Client: How does this starting nanobody sit on its target, a bacterial ACT domain-containing protein?

Target: MAYRVRKVNYCKMTVSSRAGQAEKVLRVIEEAGIDMYAFSGFPTKAGKSQVDFVSDDTAAIKRLAKKSSWRLSNTKKAFLVQGNDQIGAIHKIFKKLADEKINVTAADAVAASGGRYGMILWVKPKVYNRAARVLKAK

Starting nanobody: QVQLQESGGGLVQAGGSLRLSCAASGSIANAIYVGWYRQAPGKQRELVAVIIGERTLYADSVKGRFTISRDNAKNTVYLQMDSLRPEDTAVYYCNALKSEGILQFYWGQGTQVTVSS

Modelled complex:
């Protein structure tokens, strides 16, 4: 069993939870030719959802957002966990964080090609550098 | 604090089905993940099914046979186990991971599943 933890950047914005809104945003990104590690959407409040754009090139996302009149957040940091399709890595990662008393804001699993596991892990900025050391993130 | 209580375990013949339930005394809707672990005699406890974010993940040994689900209105997590095999014999534990001031695992007491040949 092997997994890597990477430091990644992301930006976020709020969209309507109406059906197809997150897919419409993704289509705009794809048509602009912008690669992302992950695109994640989840409900936040009644009728609203948050979408996250996880990429090494948040500047490209920001330029597209300005052109598209999207209200995009500042660049933020997260972790991307990638590895084999064994779910035991989930337990190990969260046990390490719990043992070091590091809170997690959210986590979301993402599909990876070839059946590989992927997970985006968010922590508060105050603890990001300590979490990176604990997880040996690169 | 959250207390978890499993039910639905028992003795079943190979090829049969069981549905495990995990009732929570406190909200698990905002858990980082909820899942089912199992521990067979002489083996380490292993995560076999999990809901994390909006996705479900399964160990390879149970894919296609087990289905995890949750009912937030009832504050309950389920594990539907189909096509059971003798190697599925284990104590099954419900688990929730919450981040409310501290990141903490909550465990049930376990329910025995025994699959006979």
């Amino acid at each position: 069993m092997a997994y890597r933890v990477r430091k990644v950047n992301y930006c976020k914005m709020t969209v309507s939870s109406r059906a197809g809104q997150a897919e419409k945003v993704l289509r705009v990104i794809e048509e602009a030719g912008i690669d992302m590690y992950a695109f994640s959407g989840f409900p936040t409040k009644a009728g609203k959802s948050q979408v996250d754009f996880v990429s090494d090139d948040t500047a490209a996302i920001k330029r597209l957002a300005k052109k598209s009149s999207w209200r995009l957040s500042n660049t933020k940091k997260a972790f991307l966990v990638q590895g084999n399709d064994q779910i035991g890595a989930i337990h190990k990662i969260f046990k390490k964080l719990a043992d070091e008393k590091i809170n997690v804001t959210a986590a979301d699993a993402v599909a990876a090609s070839g059946g590989r596991y992927g997970m985006i892990l968010w922590v508060k900025p105050k603890v990001y550098n300590r979490a990176a050391r604990v997880l040996k993130a690169k | 604090q959250v207390q978890l209580q499993e039910s639905g375990g028992g003795l079943v013949q190979a090829g049969g089905s069981l549905r495990l339930s995990c009732a929570a005394s406190g909200s698990i809707a905002n858990a980082i993940y909820v899942g089912w672990y199992r521990q067979a005699p002489g083996k380490q406890r292993e995560l076999v099914a999990v809901i994390i974010g909006e996705r479900t993940l399964y160990a390879d040994s149970v894919k296609g046979r087990f289905t995890i689900s949750r009912d937030n209105a009832k504050n309950t997590v389920y594990l539907q186990m189909d096509s059971l095999r003798p190697e599925d014999t284990a104590v099954y534990y419900c688990n929730a991971l919450k981040s409310e001031g501290i990141l903490q695992f909550y465990w049930g007491q376990g329910t025995q599943v025994t699959v006979s040949s």

Consultant: All structures and binding changes here come from a computational model assessing predicted interfaces, not from measurement. Numbering is sequential along each chain, rather than by an antibody scheme.

The binder's Ile32, Tyr33, Ile52, Leu97 and Phe105 surround Phe94 on a target helix, while framework Tyr37 hydrogen-bonds to the target's His91. CDR2 meets the target strand around Ala109, and CDR3 follows the target loop at Asn103 and Val104.

Client: What does the first trial, E54R/I102E, do?

Consultant: The modelled interface improves. In CDR2, Glu54 only grazes the target near acidic Asp108. Arg54 forms a salt bridge and a backbone hydrogen bond with that residue, and also bonds to the target's Gly41 backbone. In CDR3, Glu102 turns a faint contact with the target's Asn103 into a backbone hydrogen bond. Complementary charge plausibly helps, though neither substitution is tested alone. This becomes the parent, the design that further trials build on.

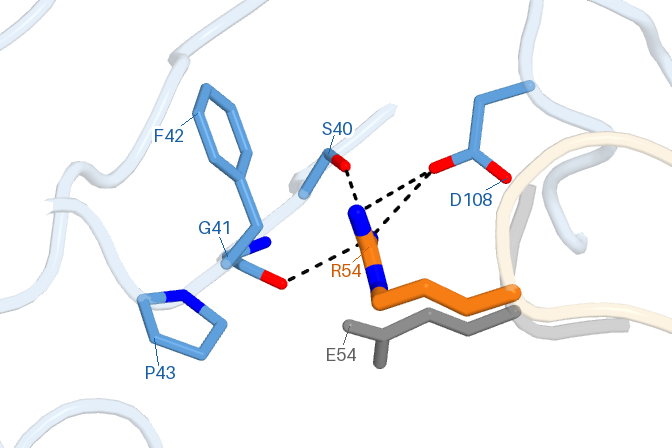
E54R near the target's Gly41 and Asp108, with the old side chain gray, the new one orange and target residues blue. Only one of the repeated predictions is pictured each time, with dashes for its possible hydrogen bonds; the text follows the consensus of the predictions, so the two can differ.

Client: And I52L/K98Y/E100L/E102R?

Consultant: The calculation strongly disfavors it. Leu52 in CDR2 trades the target's Phe94 and Ala107 for Ile90 and Ala109. The binder loses backbone hydrogen bonds from position 102 to Asn103 and from Arg54 to Asp108, which may contribute. CDR3 positions 98 and 100 make no lasting contact before or after.

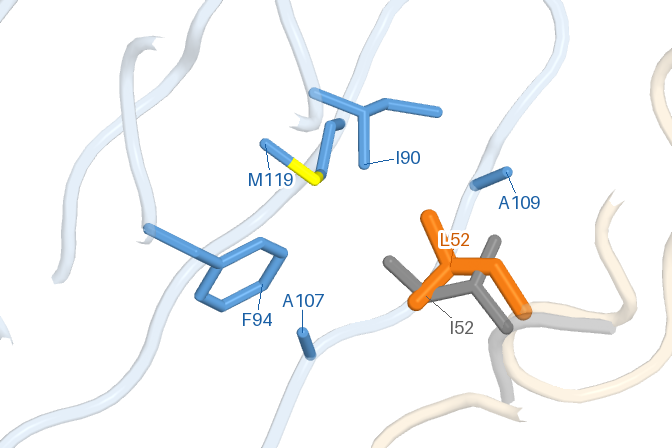
I52L among the target's Ile90, Phe94, Ala107, Ala109 and Met119.

Client: How about R55F/S99I/E102R/L103E?

Consultant: The modelled interface deteriorates sharply. Phe55 keeps CDR2 against the target's Ala109, but CDR3 loses its hydrogen bonds to Asn103 and Val104. The binder's Leu103 nestles against the target's Leu97, Ala98 and Val104, whereas Glu103 merely brushes Lys101. A charge probably suits that hydrophobic patch poorly.

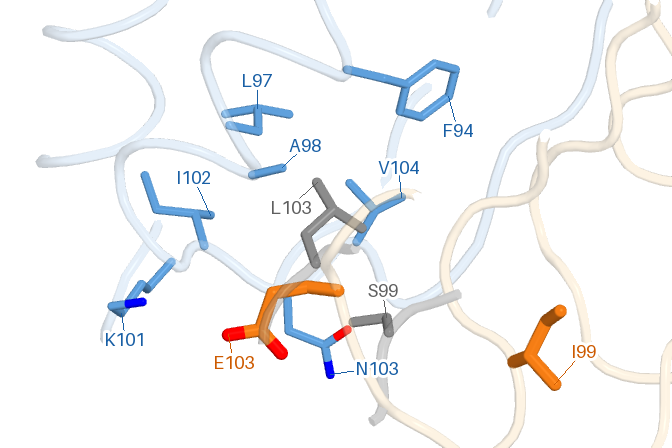
L103E and S99I beside the target's Leu97, Ala98, Asn103 and Val104.

Client: What happens with I32A/R55K/Y58F/S99E?

Consultant: It is far less likely to bind, by the model, and no reliable pose emerges. In the parent, Ile32 of CDR1 covers the target's Phe94 and Val104, and Ser99 bonds to the Val104 backbone. Shrinking one and charging the other could cost both contacts, but the two CDR2 substitutions cannot be cleared.

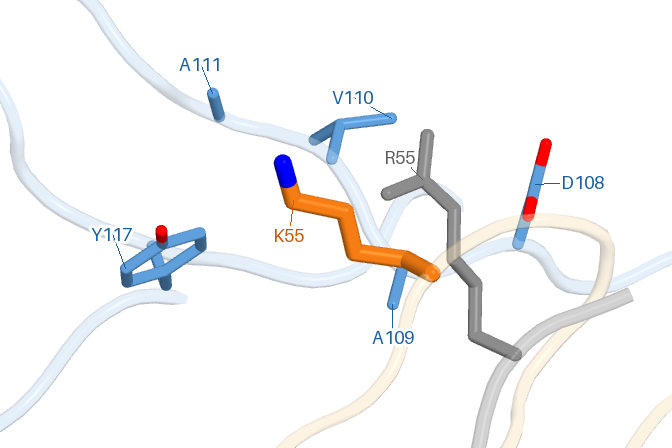
R55K near the target's Asp108 and Ala109.

Client: What about Y33D/R54L?

Consultant: It is heavily disfavored by the calculation, with no dependable placement. It removes both the CDR1 ring that rests on the target's Ile90 and Phe94 and the CDR2 charge that pairs with Asp108. Either loss could matter.

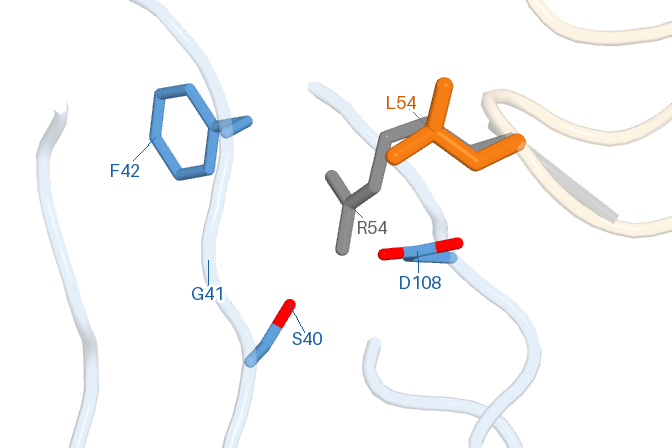
R54L laid onto the parent's pose, near the target's Gly41 and Asp108.

Client: Does I32L/Y33H/L97F/S99T change much?

Consultant: The modelled interface deteriorates greatly, leaving the binding arrangement uncertain. Binder positions 32, 33 and 97 all touch the target's Phe94 in the parent, so reshaping them together may spoil the fit. Threonine also adds a branch where Ser99 bonds to the target's backbone.

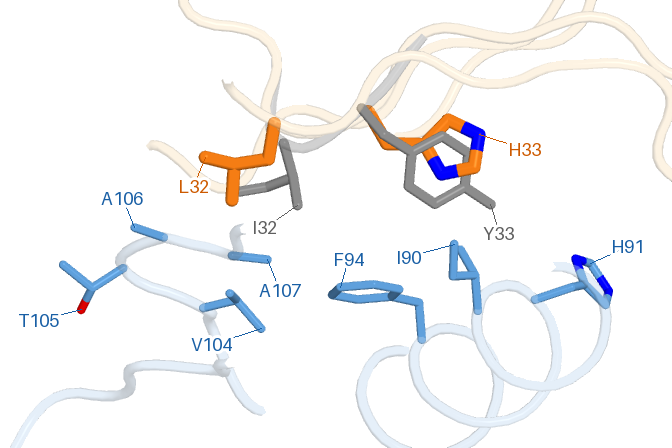
I32L and Y33H laid onto the parent's pose, around the target's Ile90, Phe94 and Val104.

Client: And I32N/I52F/R55Q/L57Y?

Consultant: Binding is much less likely, by the model, which cannot place it confidently. Asn32 makes a hydrophobic contact polar, and Gln55 removes a charge beside the target strand. Rings at CDR2 positions 52 and 57 might crowd the target around Phe94 and Ala109.

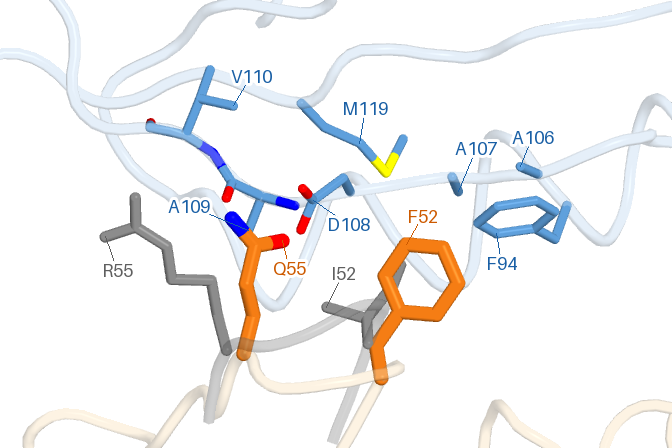
I52F and R55Q laid onto the parent's pose, near the target's Phe94, Ala107 and Ala109.

Client: How does R55F/S99W fare?

Consultant: The calculation strongly disfavors it and yields no trustworthy pose. Aromatic rings replace the binder's Arg55, which lies against the target's Ala109, and Ser99, which bonds to Val104. Tryptophan may be too large to sit so near the target's backbone.

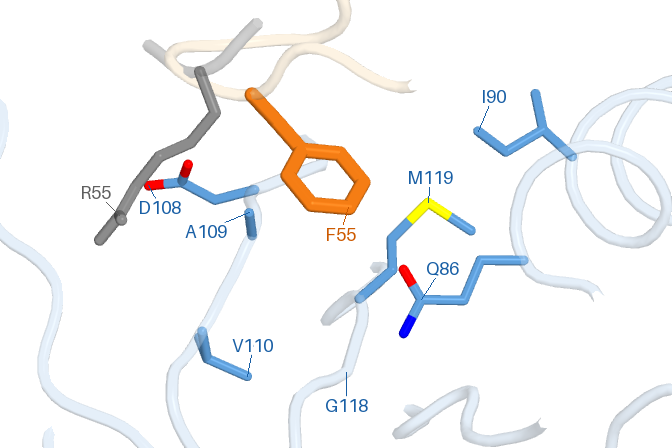
R55F near the target's Ile90, Asp108 and Ala109.

Client: What does G53L/A59Y do?

Consultant: The modelled interface deteriorates severely, without a settled pose. In the parent's CDR2, Gly53 skims the target's Ala107 and Asp108, and Ala59 skims Ile87. There may be too little room for large side chains at one or both positions.

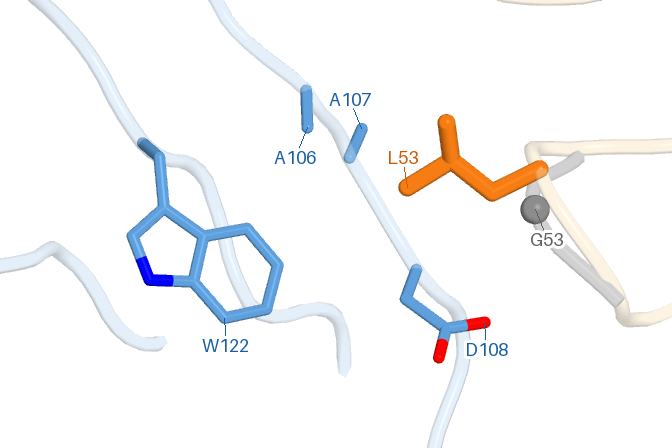
G53L laid onto the parent's pose, beside the target's Ala107 and Asp108.

Client: And L57F/Y58M?

Consultant: It is far less likely to bind, by the model, and its placement is unresolved. Both CDR2 residues touch the parent's target only lightly, around Ile87, so the contacts do not explain a loss this large.

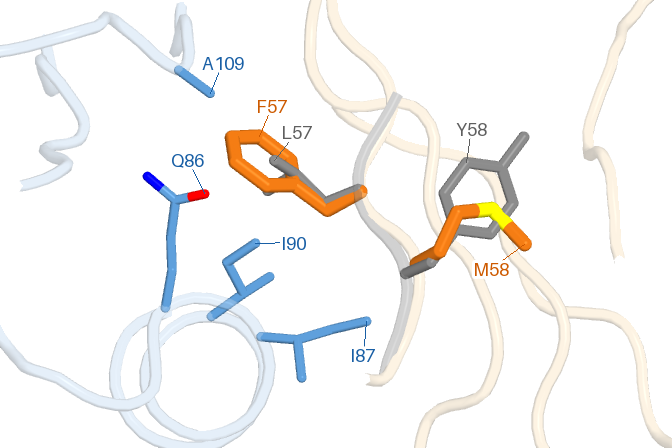
L57F and Y58M laid onto the parent's pose, near the target's Gln86, Ile87 and Ile90.

Client: What comes of Y33E/G53S/R55Y/L103Q?

Consultant: The calculation disfavors it heavily, giving no reliable pose. Besides altering CDR2 along the target strand, it makes two hydrophobic contacts polar: binder position 33 against the target's Phe94, and 103 against Leu97, Ala98 and Val104. Those are plausible causes.

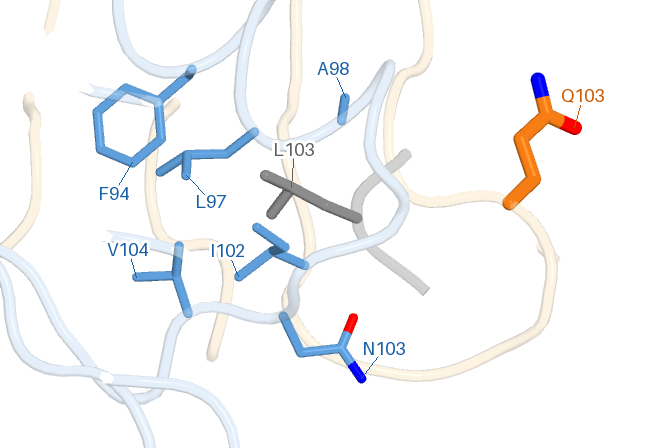
L103Q laid onto the parent's pose, facing the target's Leu97, Ala98 and Val104.

Client: How about L97I/E102D?

Consultant: The modelled interface deteriorates. The binder's Ile97 still touches the target's Phe94, but the shorter Asp102 loses contact with Asn103. Backbone hydrogen bonds from the binder's Gly101 and Arg54 also disappear, apparently outweighing a new contact between Ile52 and the target's Asp108.

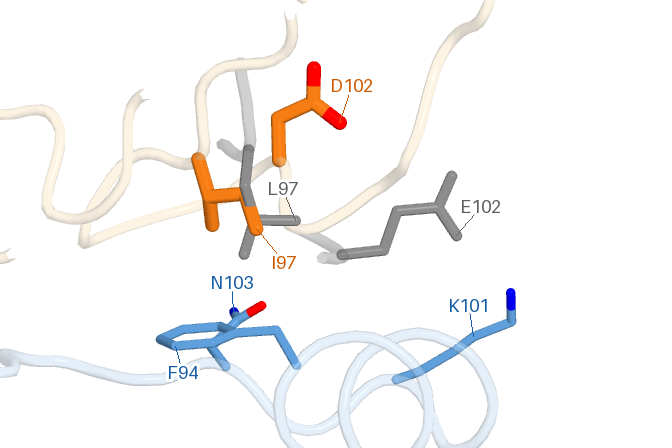
L97I and E102D near the target's Phe94, Lys101 and Asn103.

Client: And L97F/F105Y?

Consultant: The modelled interface holds about level, so the parent stays. In CDR3, Phe97 reaches beyond the target's Phe94 to Ala98 and Val104, Tyr105 keeps the old ring's helix contacts, and Gln104 gains hydrogen bonds to the target loop. Losses at the binder's Val50, Gly101 and Leu103 seem to offset these gains.

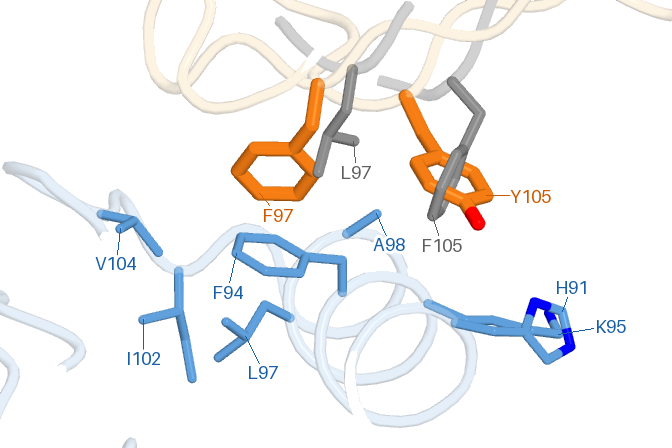
F105Y and L97F beside the target's Phe94, Lys95, Ala98 and Val104.

Client: What does I52L/G53A/R55K/S99G do?

Consultant: The calculation favors it. Leu52 leaves the target's Phe94 and Met119 to lie along Ala107, Asp108 and Ala109, and Ala53 settles against Asp108. Lys55 keeps the Ala109 contact, adding a hydrogen bond to its backbone and a salt bridge to Asp108, although Arg54 loses its backbone bond there. In CDR3, Gly99 swaps serine's bond to the target's Val104 for a backbone bond to Asn103.

A closer fit to the strand is a likely explanation. I52L and R55K also appear in disfavored combinations, so the credit belongs to the set. This is the new parent.

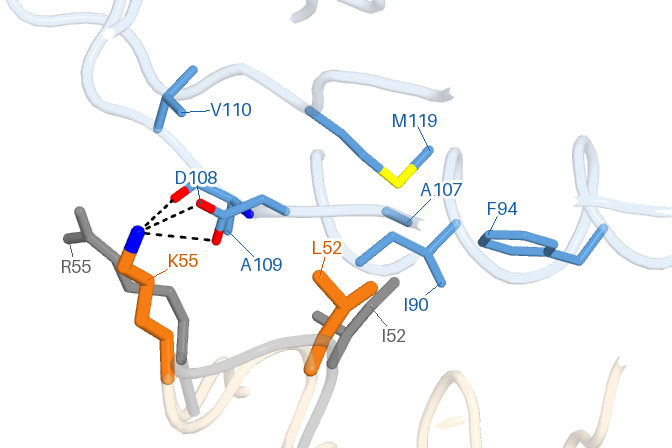
I52L and R55K along the target's Ala107, Asp108 and Ala109.

Client: How does Y58W/L103Q compare with that?

Consultant: It is much less likely to bind, by the model, and has no convincing pose. Trp58 enlarges a CDR2 residue that only grazes the target's Ile87. Gln103 again offers a polar group to the patch around the target's Ala98, which makes it a reasonable suspect.

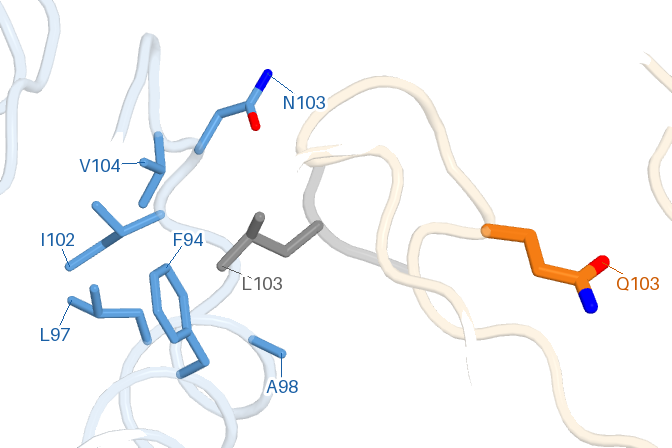
L103Q laid onto the parent's pose, beside the target's Leu97, Ala98 and Val104.

Client: And G99S/E102S?

Consultant: The calculation sees little difference, and the parent is kept. Ser99 hydrogen-bonds to the target's Asn103 and Val104, while the binder's Gly101 loses its bond to Asn103 and Ile32 leaves Val104. Position 102 makes only faint contact either way. This suggests that neither Gly99 nor Glu102 is essential.

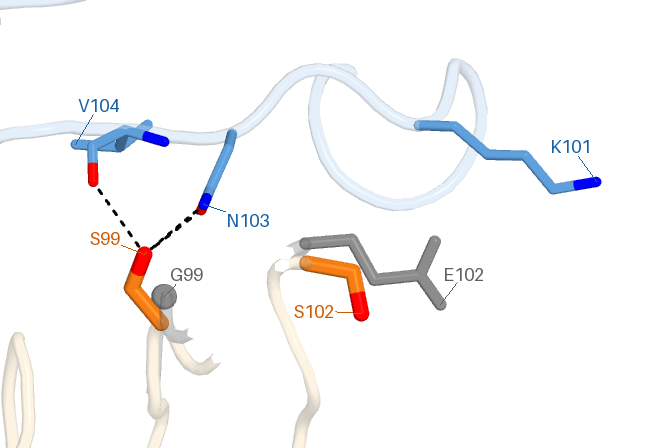
G99S and E102S near the target's Lys101, Asn103 and Val104.

Client: What about Y33W/K55M?

Consultant: The modelled interface deteriorates sharply, and no pose is secure. Met55 cannot form lysine's salt bridge to the target's Asp108, and Trp33 may be too bulky against Ile90 and Phe94. Their effects cannot be separated.

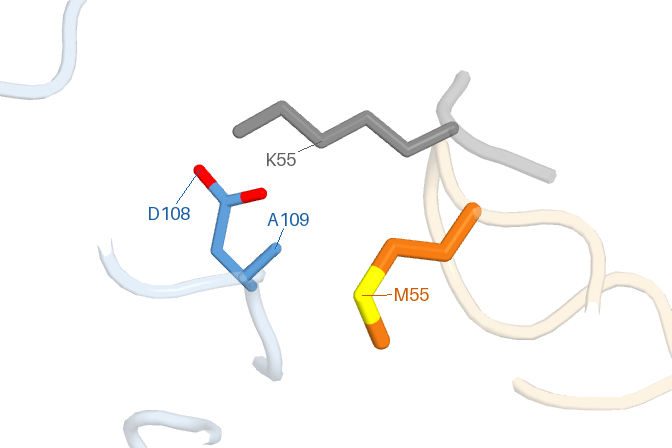
K55M near the target's Asp108 and Ala109.

Client: Which design comes out best overall?

Consultant: The one carrying I52L/G53A/E54R/R55K/S99G/I102E. The calculation strongly favors it over the start, though its predicted interface is only moderately confident.

Final nanobody: QVQLQESGGGLVQAGGSLRLSCAASGSIANAIYVGWYRQAPGKQRELVAVILARKTLYADSVKGRFTISRDNAKNTVYLQMDSLRPEDTAVYYCNALKGEGELQFYWGQGTQVTVSS

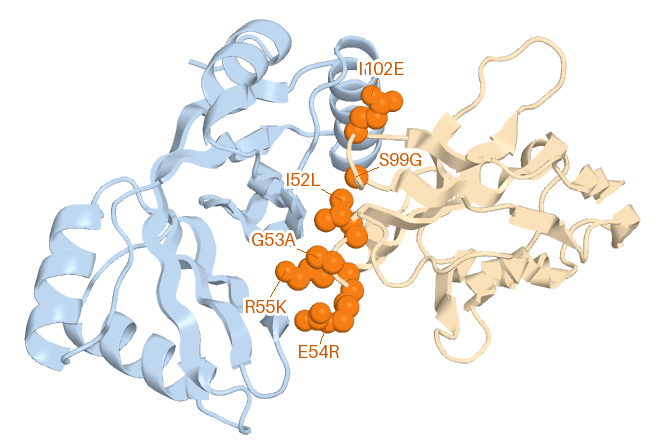
The final complex, with the target pale blue, the binder pale orange and side chains that differ from the start as orange spheres.

Client: So what does this target want from a binder?

Consultant: The predictions favor hydrophobic cover for the target's Phe94 and its neighbors: binder Ile32, Tyr33, Leu103, leucine or phenylalanine at 97, and an aromatic ring at 105. Framework Tyr37 supplies a hydrogen bond to the target's His91.

Along the target strand, they favor Leu52, a small residue at 53 and positive charge at 54 and 55, with Lys55 pairing with Asp108 in the best design. Beside the target's Asn103, they favor glycine or serine at binder position 99, and the best design also bonds there through Gly101's backbone.

They argue against polar residues at binder position 103, replacing Ile32 or Tyr33, removing the CDR2 positive charges, and adding bulk at 53, 57 to 59 or 99. Every trial changes several residues together, so these preferences remain inferences.